# Designing a nanobody against Acb1

A tryptophan sat in a loop of our target, the anti-CBASS protein Acb1 from Rhodovulum, offering its backbone to the starting nanobody. The site around it combined loops with strands bearing histidines and arginines. Every structure and binding effect here was computed rather than measured, and may be mistaken.

The target: MDHTAGRCPFAAQRETHSGVHPLHLRRSILNREILRPVLRQLGLGTMPDDPHVTLAHSLAPVDWGLKVFAPDPHRIAITPQRPRFERGAAGGVDLVFGAPELEARWQALRDAGAVWDLPPFVPRVAFGPAPAELPSICFFAGPVLFGPEWRATPGCVGADAPHHPAKA

The starting binder: EVQLVESGGGVVQPGRSLRLSCAASGFTFSESRMHWVRQAPGKGLEWIGWISPDGDTKYNPSLKSLVTISRDDSTNTLYLQMNSLRAEDTAIYYCARVSTDYFGEPRLYWGKGTLVTVSS

Co-folded model of the target and the binder:
């Protein structure tokens, strides 16, 4: 049996501008150097390949033909509020912050019928494995330049869990 | 490790009902939103619905009148009740859980599935 991503529910979807499909939306950080103080605080030597925030993750399908579910083609700049570190569900470190613009977008997607399949929403960027002690102060200041929204292809795990099990 | 094991499939006549079960382990089931999906021969996966930890449900509108999802947190078991089965309901049925992995990526965990064949 193949336990790789080849049988992913999202992988069976055609990429079109219309139709009723699951939705996974992200914005990448374009000015990645703004994360360098964060990397130093975490003792990490390597920038994540694509630091981003997730704005939608809905296995429940939505109508991609509706304007609200179309990826926003514009870049946005935001000033992060109350930045902090949190340990993610699987034990990695997340950079967590307030961003009214991102929060409003998330809410608009929810109001239009997308579900949110992940832990309670707050804008976040994942950095993966982290030291046992997280810094109590986070040096993450804007402006953060986010690229256009894009529909991501989610990763899937087959019948067996990977060696990195999720926590509830 | 996360495990999801579906059961209850088999051959059933049109018009009959069938209840599928999903035994869950390796995570806190009572705090997890759980999904049912299916895949008919030669077709892509079709989402059936979800149930939240508090018991709230949402269903694919095309299936809403035919299915009911329930959960028993004391036995870590997810159920799918299907009524008035039709030939087009022939599929492999999977339970699924969405979580974030070690690197912060959303992951869909799913079982090996249970086959339902609706045939006269």
């Amino acid at each position: 049996m193949d336990h790789t991503a080849g049988r992913c529910p999202f992988a069976a979807q055609r990429e079109t501008h219309s139709g009723v499909h699951p939705l996974h939306l992200r914005r990448s950080i374009l000015n990645r150097e703004i994360l360098r103080p964060v990397l130093r605080q975490l003792g990490l030597g390597t920038m994540p390949d694509d630091p981003h925030v997730t704005l939608a993750h809905s296995l429940a399908p939505v109508d991609w033909g509706l304007k609200v579910f179309a990826p926003d083609p514009h870049r946005i700049a935001i000033t992060p509020q109350r930045p902090r570190f949190e340990r993610g569900a699987a034990g990695g470190v997340d950079l967590v912050f307030g961003a009214p613009e991102l929060e409003a977008r998330w809410q608009a997607l929810r109001d239009a019928g997308a579900v949110w399949d992940l832990p309670p929403f707050v804008p976040r960027v994942a950095f993966g494995p982290a030291p046992a002690e997280l810094p109590s102060i986070c040096f993450f200041a804007g402006p953060v330049l986010f690229g256009p929204e894009w529909r991501a292809t989610p990763g899937c795990v087959g019948a067996d869990a990977p060696h990195h099990p999720a926590k509830a | 490790e996360v495990q999801l094991v579906e059961s209850g499939g088999g051959v059933v006549q049109p018009g009959r009902s069938l209840r599928l079960s999903c035994a869950a382990s390796g995570f806190t089931f009572s705090e997890s939103r759980m999904h049912w999906v299916r895949q008919a021969p030669g077709k892509g996966l079709e989402w059936i619905g979800w149930i939240s930890p508090d018991g709230d449900t949402k269903y694919n509108p095309s299936l809403k009148s035919l299915v009911t999802i329930s959960r028993d947190d004391s036995t870590n078991t997810l159920y799918l009740q299907m009524n008035s089965l039709r030939a087009e309901d022939t599929a492999i049925y999977y339970c699924a859980r969405v979580s974030t992995d070690y690197f912060g990526e959303p992951r869909l965990y799913w079982g090996k599935g249970t086959l339902v064949t609706v045939s006269s």

Numbering ran sequentially along each chain, without an antibody scheme. Each trial changed the best binder so far, which we will call the incumbent.

Trial 1. We began in CDR3 with Tyr102Val/Glu105Ser. The tyrosine had rested against target Ala90 and Pro129, and the glutamate had formed a salt bridge with target Arg26. Predicted stability hardly moved, so the starting design stayed. Ser105 only grazed Arg26, but Val102 made a backbone hydrogen bond to target Gly128, perhaps offsetting the lost bridge.

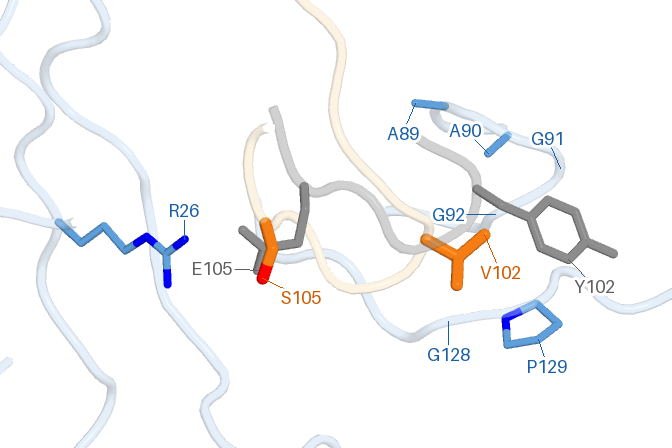
Tyr102Val/Glu105Ser, with old side chains in gray, new ones in orange, and target residues including Arg26 and Gly128 in blue. Throughout, dashed lines are the polar contacts of just the one model drawn; the text counts only contacts that most of the models share.

Trial 2. Arg97Gly/Tyr109Ala trimmed two CDR3 side chains, the first without a lasting target contact, the second lying against target Val157. There was no clear predicted gain or loss, and the incumbent remained. Ala109 scarcely reached Val157, but the binder shifted and its Arg33 and His35 engaged target Asp117, possibly in compensation.

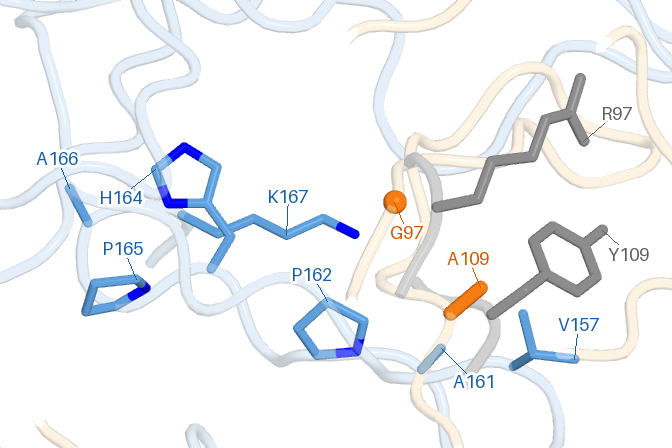
Arg97Gly/Tyr109Ala with target Val157, Ala161 and Pro162.

Trial 3. Next came Pro53Tyr/Pro106Glu. Pro53, in CDR2, had no regular partner, while Pro106, in CDR3, leaned on target His57 and Leu118. The pair was predicted to stabilize the complex and became the incumbent. Glu106 kept those contacts, hydrogen-bonded to target His24 and Thr54, and formed a salt bridge with target Arg26. Tyr53 merely brushed target Pro120. A carboxylate among hydrogen-bond donors and a positive charge seemed the likelier explanation, though neither change was tested alone.

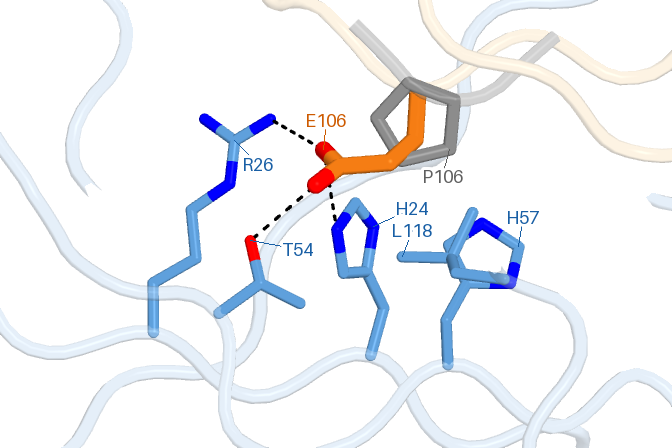
Pro106Glu with target His24, Arg26, Thr54, His57 and Leu118.

Trial 4. Glu105Asp/Tyr109Leu shortened the acid paired with target Arg26 and replaced the ring on target Val157. Predicted stability was about the same, and neither change was kept. Leu109 made only glancing contact, while Asp105 preserved the salt bridge, suggesting that either acid could reach the arginine.

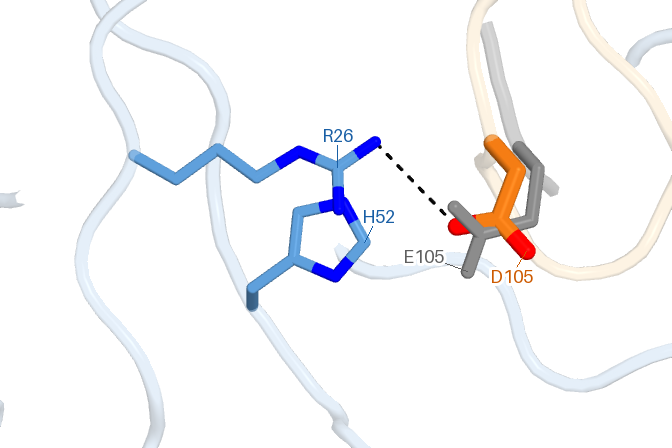
Glu105Asp beside target Arg26 and His52.

Trial 5. In Ala96Tyr/Tyr102Arg, the alanine at the base of CDR3 had just reached target Leu59, and the tyrosine had touched target Ala90. The result was a large predicted loss, and the incumbent stood. The binder could not be placed reliably, so no contacts could explain it. A bulky ring at position 96 might have disturbed the loop's base, but the arginine could also have been responsible.

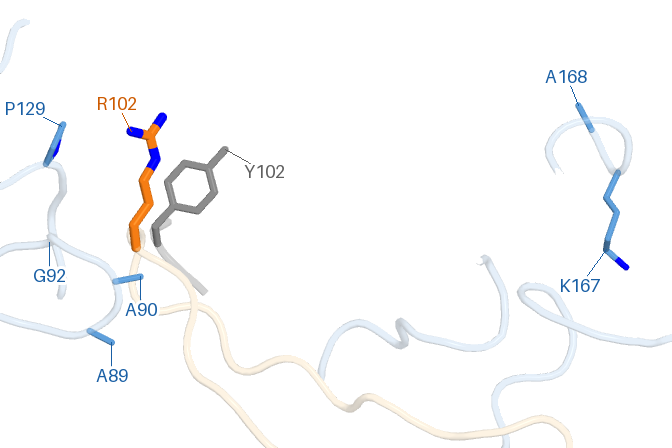
Tyr102Arg with target Ala89, Ala90 and Pro129.

Trial 6. His35Ala/Tyr102Leu removed a CDR1 histidine that touched target Leu59 and hydrogen-bonded to target Asp117, along with the ring on target Ala90. This was predicted to destabilize the complex greatly and was dropped. Ala35 lost both contacts and the binder shifted, whereas Leu102 still met Ala90. That pointed toward the missing histidine, without isolating it.

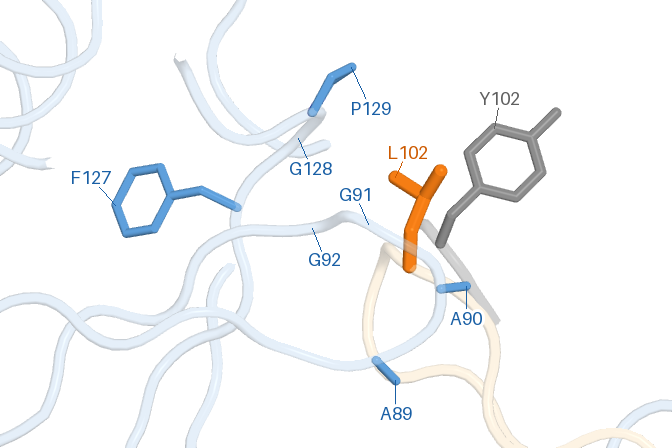
Tyr102Leu with target Ala90, Gly128 and Pro129.

Trial 7. We then saw Arg33Lys/Thr100Arg. Arg33, in CDR1, had lain against target Asp117 and bonded to the backbone of target Leu118; Thr100, in CDR3, had touched target Ala89. A predicted gain made this the incumbent. Lys33 hydrogen-bonded to the backbones of both Trp116 and Leu118 on the target. Arg100 stretched against target Leu118 and Arg124, despite the latter's like charge. Either the added hydrogen bond or the longer side chain's packing could have helped.

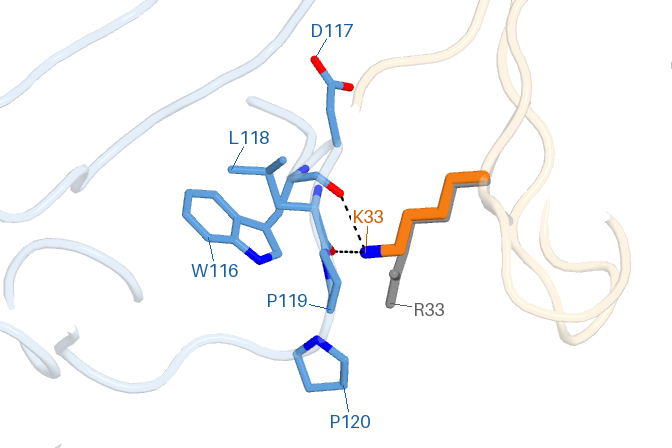
Arg33Lys beside target Trp116, Asp117 and Leu118.

Trial 8. Glu31Ser changed a CDR1 residue with no persistent target contact. It left predicted stability essentially unchanged and was not retained. The serine found no partner either, so this position probably lay outside the interface.

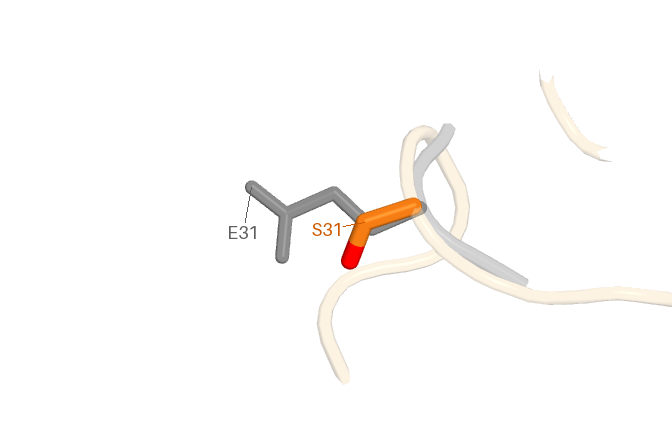
Glu31Ser, with no target residue near enough to be drawn.

Trial 9. Glu105Asp/Glu106Gln altered both acids that paired with target Arg26. The changes were predicted to destabilize the complex, so both glutamates stayed. Gln106 hydrogen-bonded to target His24, Arg26 and Thr54, but had no charge for a salt bridge, and Asp105 now hardly reached Arg26. Since aspartate had been tolerated in trial 4, the lost charge at position 106 was the stronger suspect. Similar shape and hydrogen bonding were apparently not enough.

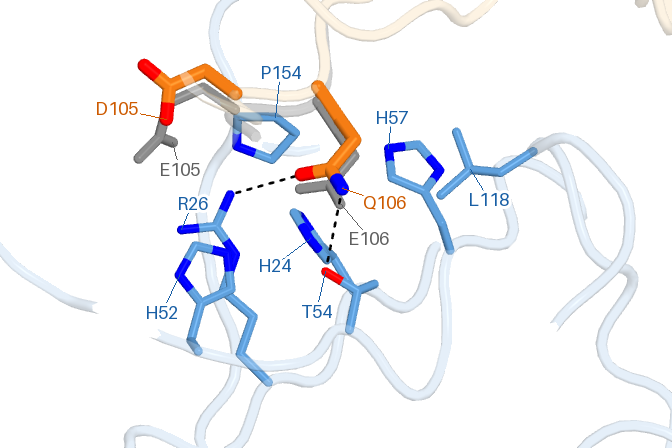
Glu105Asp/Glu106Gln with target His24, Arg26 and Thr54.

Trial 10. Val98Ser/Glu106Gln replaced a CDR3 valine resting on target His57 and Asp117, and the glutamate held by target His24, Arg26 and Thr54. The predicted loss was large, and the pair was discarded. Ser98 hydrogen-bonded to His57, but Gln106 lost its hold on that polar cluster. Giving up the valine's nonpolar bulk may have compounded the missing charge.

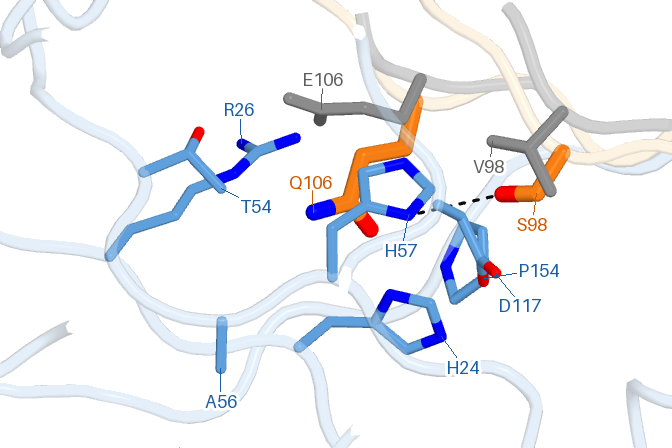
Val98Ser/Glu106Gln with target Arg26, His57 and Asp117.

Trial 11. His35Tyr/Glu105Asp enlarged the residue facing target Leu59 and Asp117 and shortened an acid paired with target Arg26. This was predicted to destabilize the complex severely, leaving the incumbent in place. Both new residues kept those partners, yet binder Trp47 lost Leu59, and binder Lys33 and Tyr102 lost hydrogen bonds to the target's backbone. The larger ring probably crowded its neighbors. Together with trial 6, this suggested a space sized for histidine.

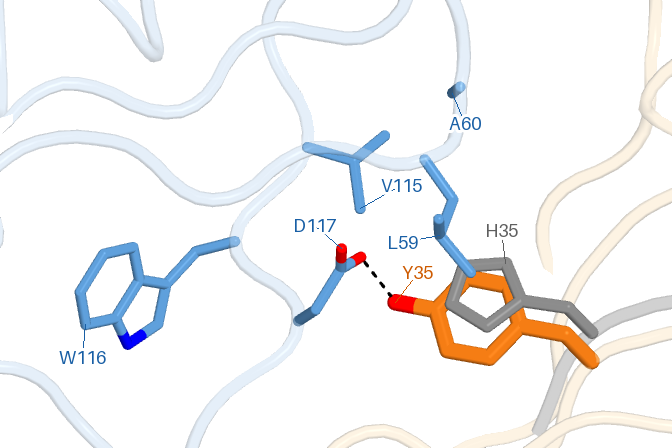
His35Tyr with target Leu59, Trp116 and Asp117.

Trial 12. Gly104Glu added a side chain where CDR3 skimmed target Arg26, His52 and Ala126. It brought a predicted loss, and the glycine stayed. Glu104 found no firm partner, binder Glu105 lost its bridge to Arg26, and binder Tyr102 let go of target Gly128. The loop may have needed glycine's small size or backbone freedom.

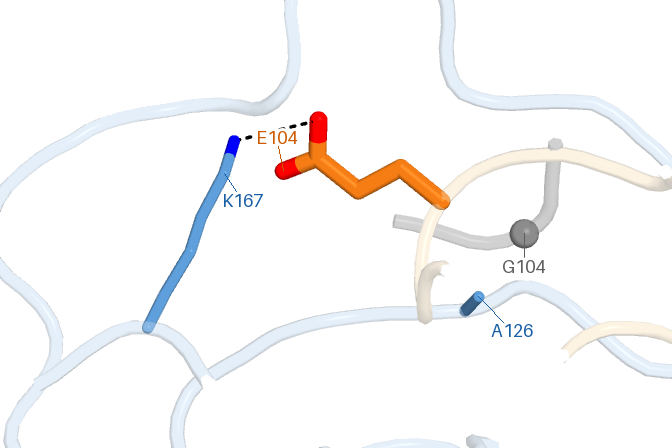
Gly104Glu with target Ala126 and Lys167.

Trial 13. Lys33Pro removed the amine that hydrogen-bonded to the backbones of target Trp116 and Leu118. It was predicted to stabilize the complex and was carried forward. Pro33 nestled against target Asp117 and Leu118, binder Trp50 took over bonding to the Trp116 backbone, and binder Tyr53 settled onto target Pro119 and Pro120. The compact, rigid ring seemingly let CDR2 fit this target loop more closely.

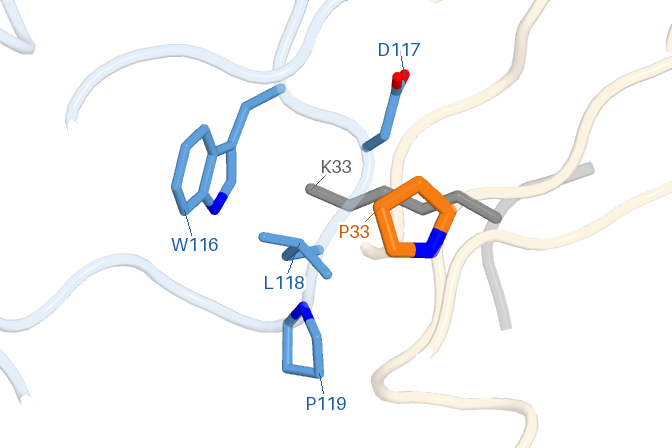
Lys33Pro beside target Trp116, Asp117, Leu118 and Pro119.

Trial 14. Leu108Val shortened a CDR3 side chain lying among target Pro9, Leu59 and Cys156. The prediction was a draw, so leucine remained. Valine kept Leu59, picked up target Phe10 and preserved the backbone hydrogen bonds to target Gly155 and Val157, which may have mattered more than the side chain's exact shape.

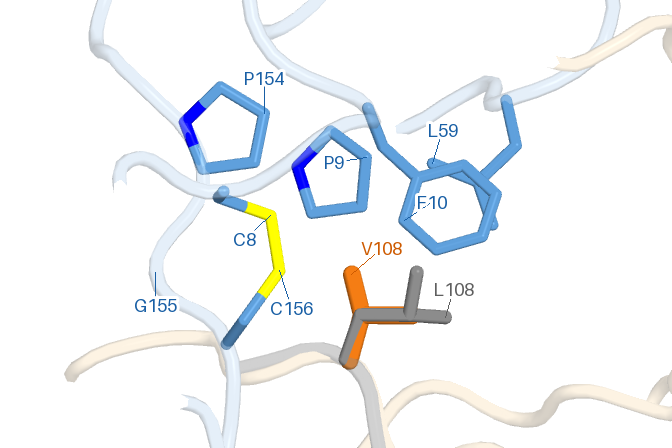
Leu108Val with target Pro9, Phe10, Leu59 and Cys156.

Trial 15. Tyr109Trp enlarged the ring resting on target Val157. Predicted stability held level, and the incumbent was unchanged. Tryptophan touched the same valine, so its extra surface apparently found little to cover.

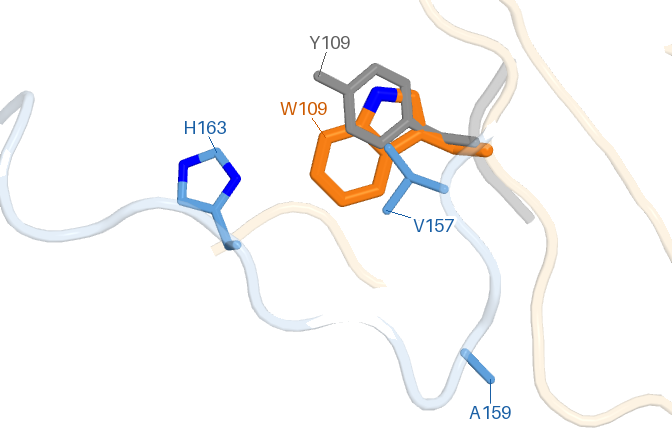
Tyr109Trp with target Val157, Ala159 and His163.

Trial 16. Tyr102Met replaced a ring lying along target Gly92, Gly128 and Pro129. The change was predicted to be neutral and was set aside. Methionine covered similar ground and kept the backbone hydrogen bond to Gly128, suggesting that aromatic character was unnecessary here.

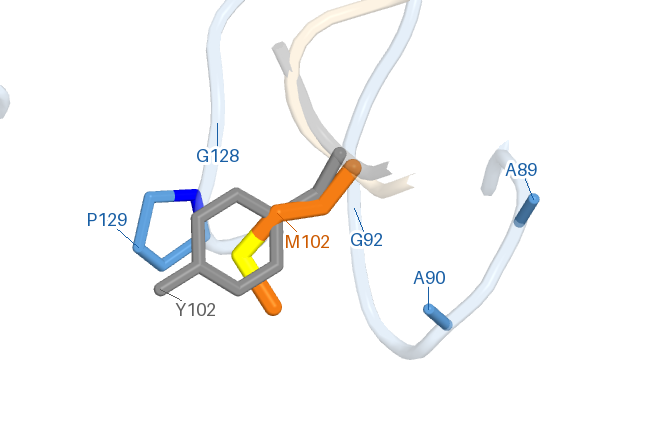
Tyr102Met with target Ala90, Gly128 and Pro129.

Trial 17. Tyr102Asp/Arg107Lys exchanged that same tyrosine and an arginine lying against target Gly155 and Val157. The complex was predicted to be about as stable, so the incumbent stayed. Lys107 kept both contacts, while Asp102 touched only target Ala90, giving up the bond to target Gly128. The contacts did not explain why this cost so little.

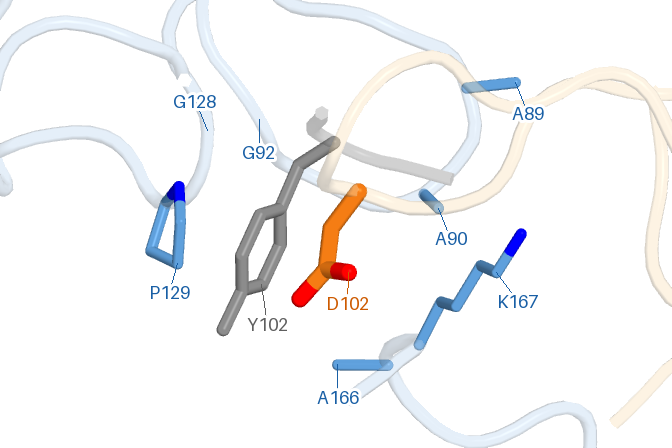
Tyr102Asp with target Ala90, Gly92 and Gly128.

Trial 18. Pro33Leu/Tyr53Glu replaced the proline against target Asp117 and Leu118 and the ring against target Pro119 and Pro120. A predicted loss followed, and neither change was kept. Leu33 retained only Asp117, Glu53 had no stable partner, and the binder shifted, breaking its Trp50 hydrogen bond to target Trp116 and its Asp56 salt bridge to target Arg110. Leucine may have been too bulky, or an acid a poor substitute for an aromatic face against prolines.

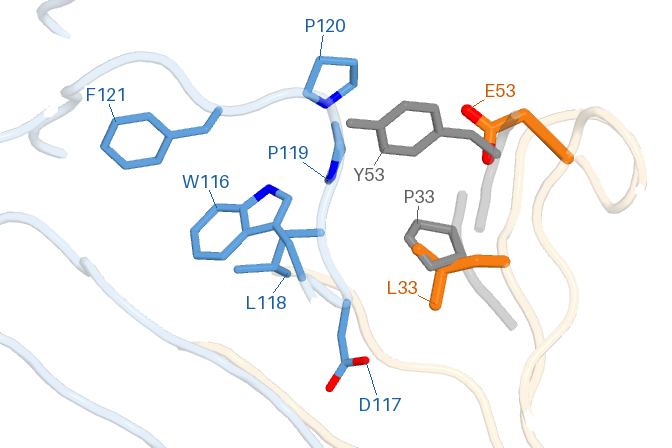
Pro33Leu/Tyr53Glu along the target loop from Trp116 to Phe121.

The best design overall came from trial 13. It carried Arg33Pro/Pro53Tyr/Thr100Arg/Pro106Glu and showed a large predicted gain over the start, with a confidently modelled interface.

Its sequence: EVQLVESGGGVVQPGRSLRLSCAASGFTFSESPMHWVRQAPGKGLEWIGWISYDGDTKYNPSLKSLVTISRDDSTNTLYLQMNSLRAEDTAIYYCARVSRDYFGEERLYWGKGTLVTVSS

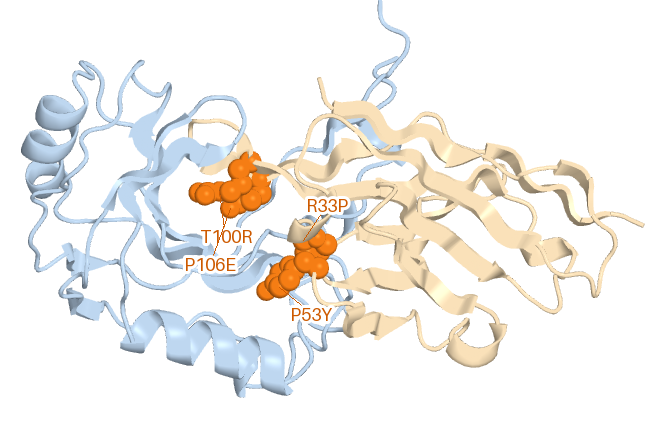
The whole final complex, with the target in pale blue, the binder in pale orange, and side chains that differ from the start as orange spheres.

So what did this target want from a binder? The predictions favored a glutamate at binder position 106, meeting target His24, Arg26 and Thr54, with a nonpolar valine at 98 against target His57. Along the target loop from Trp116 to Pro120, they favored a compact proline at binder position 33, histidine at 35 and an aromatic ring at 53, with binder Trp50 supplying a hydrogen bond. Glycine suited binder position 104. Apart from that glycine and the proline, these preferences were inferred from paired changes, and the separate value of binder Arg100 remained unknown.

Binder positions 102, 107, 108 and 109 touched the target but accepted other side chains with little predicted effect. The designs to avoid, according to the predictions, were those that neutralized Glu106, shrank or enlarged His35, put an acid at 104, replaced Pro33 and Tyr53 together, or combined a bulky ring at 96 with arginine at 102.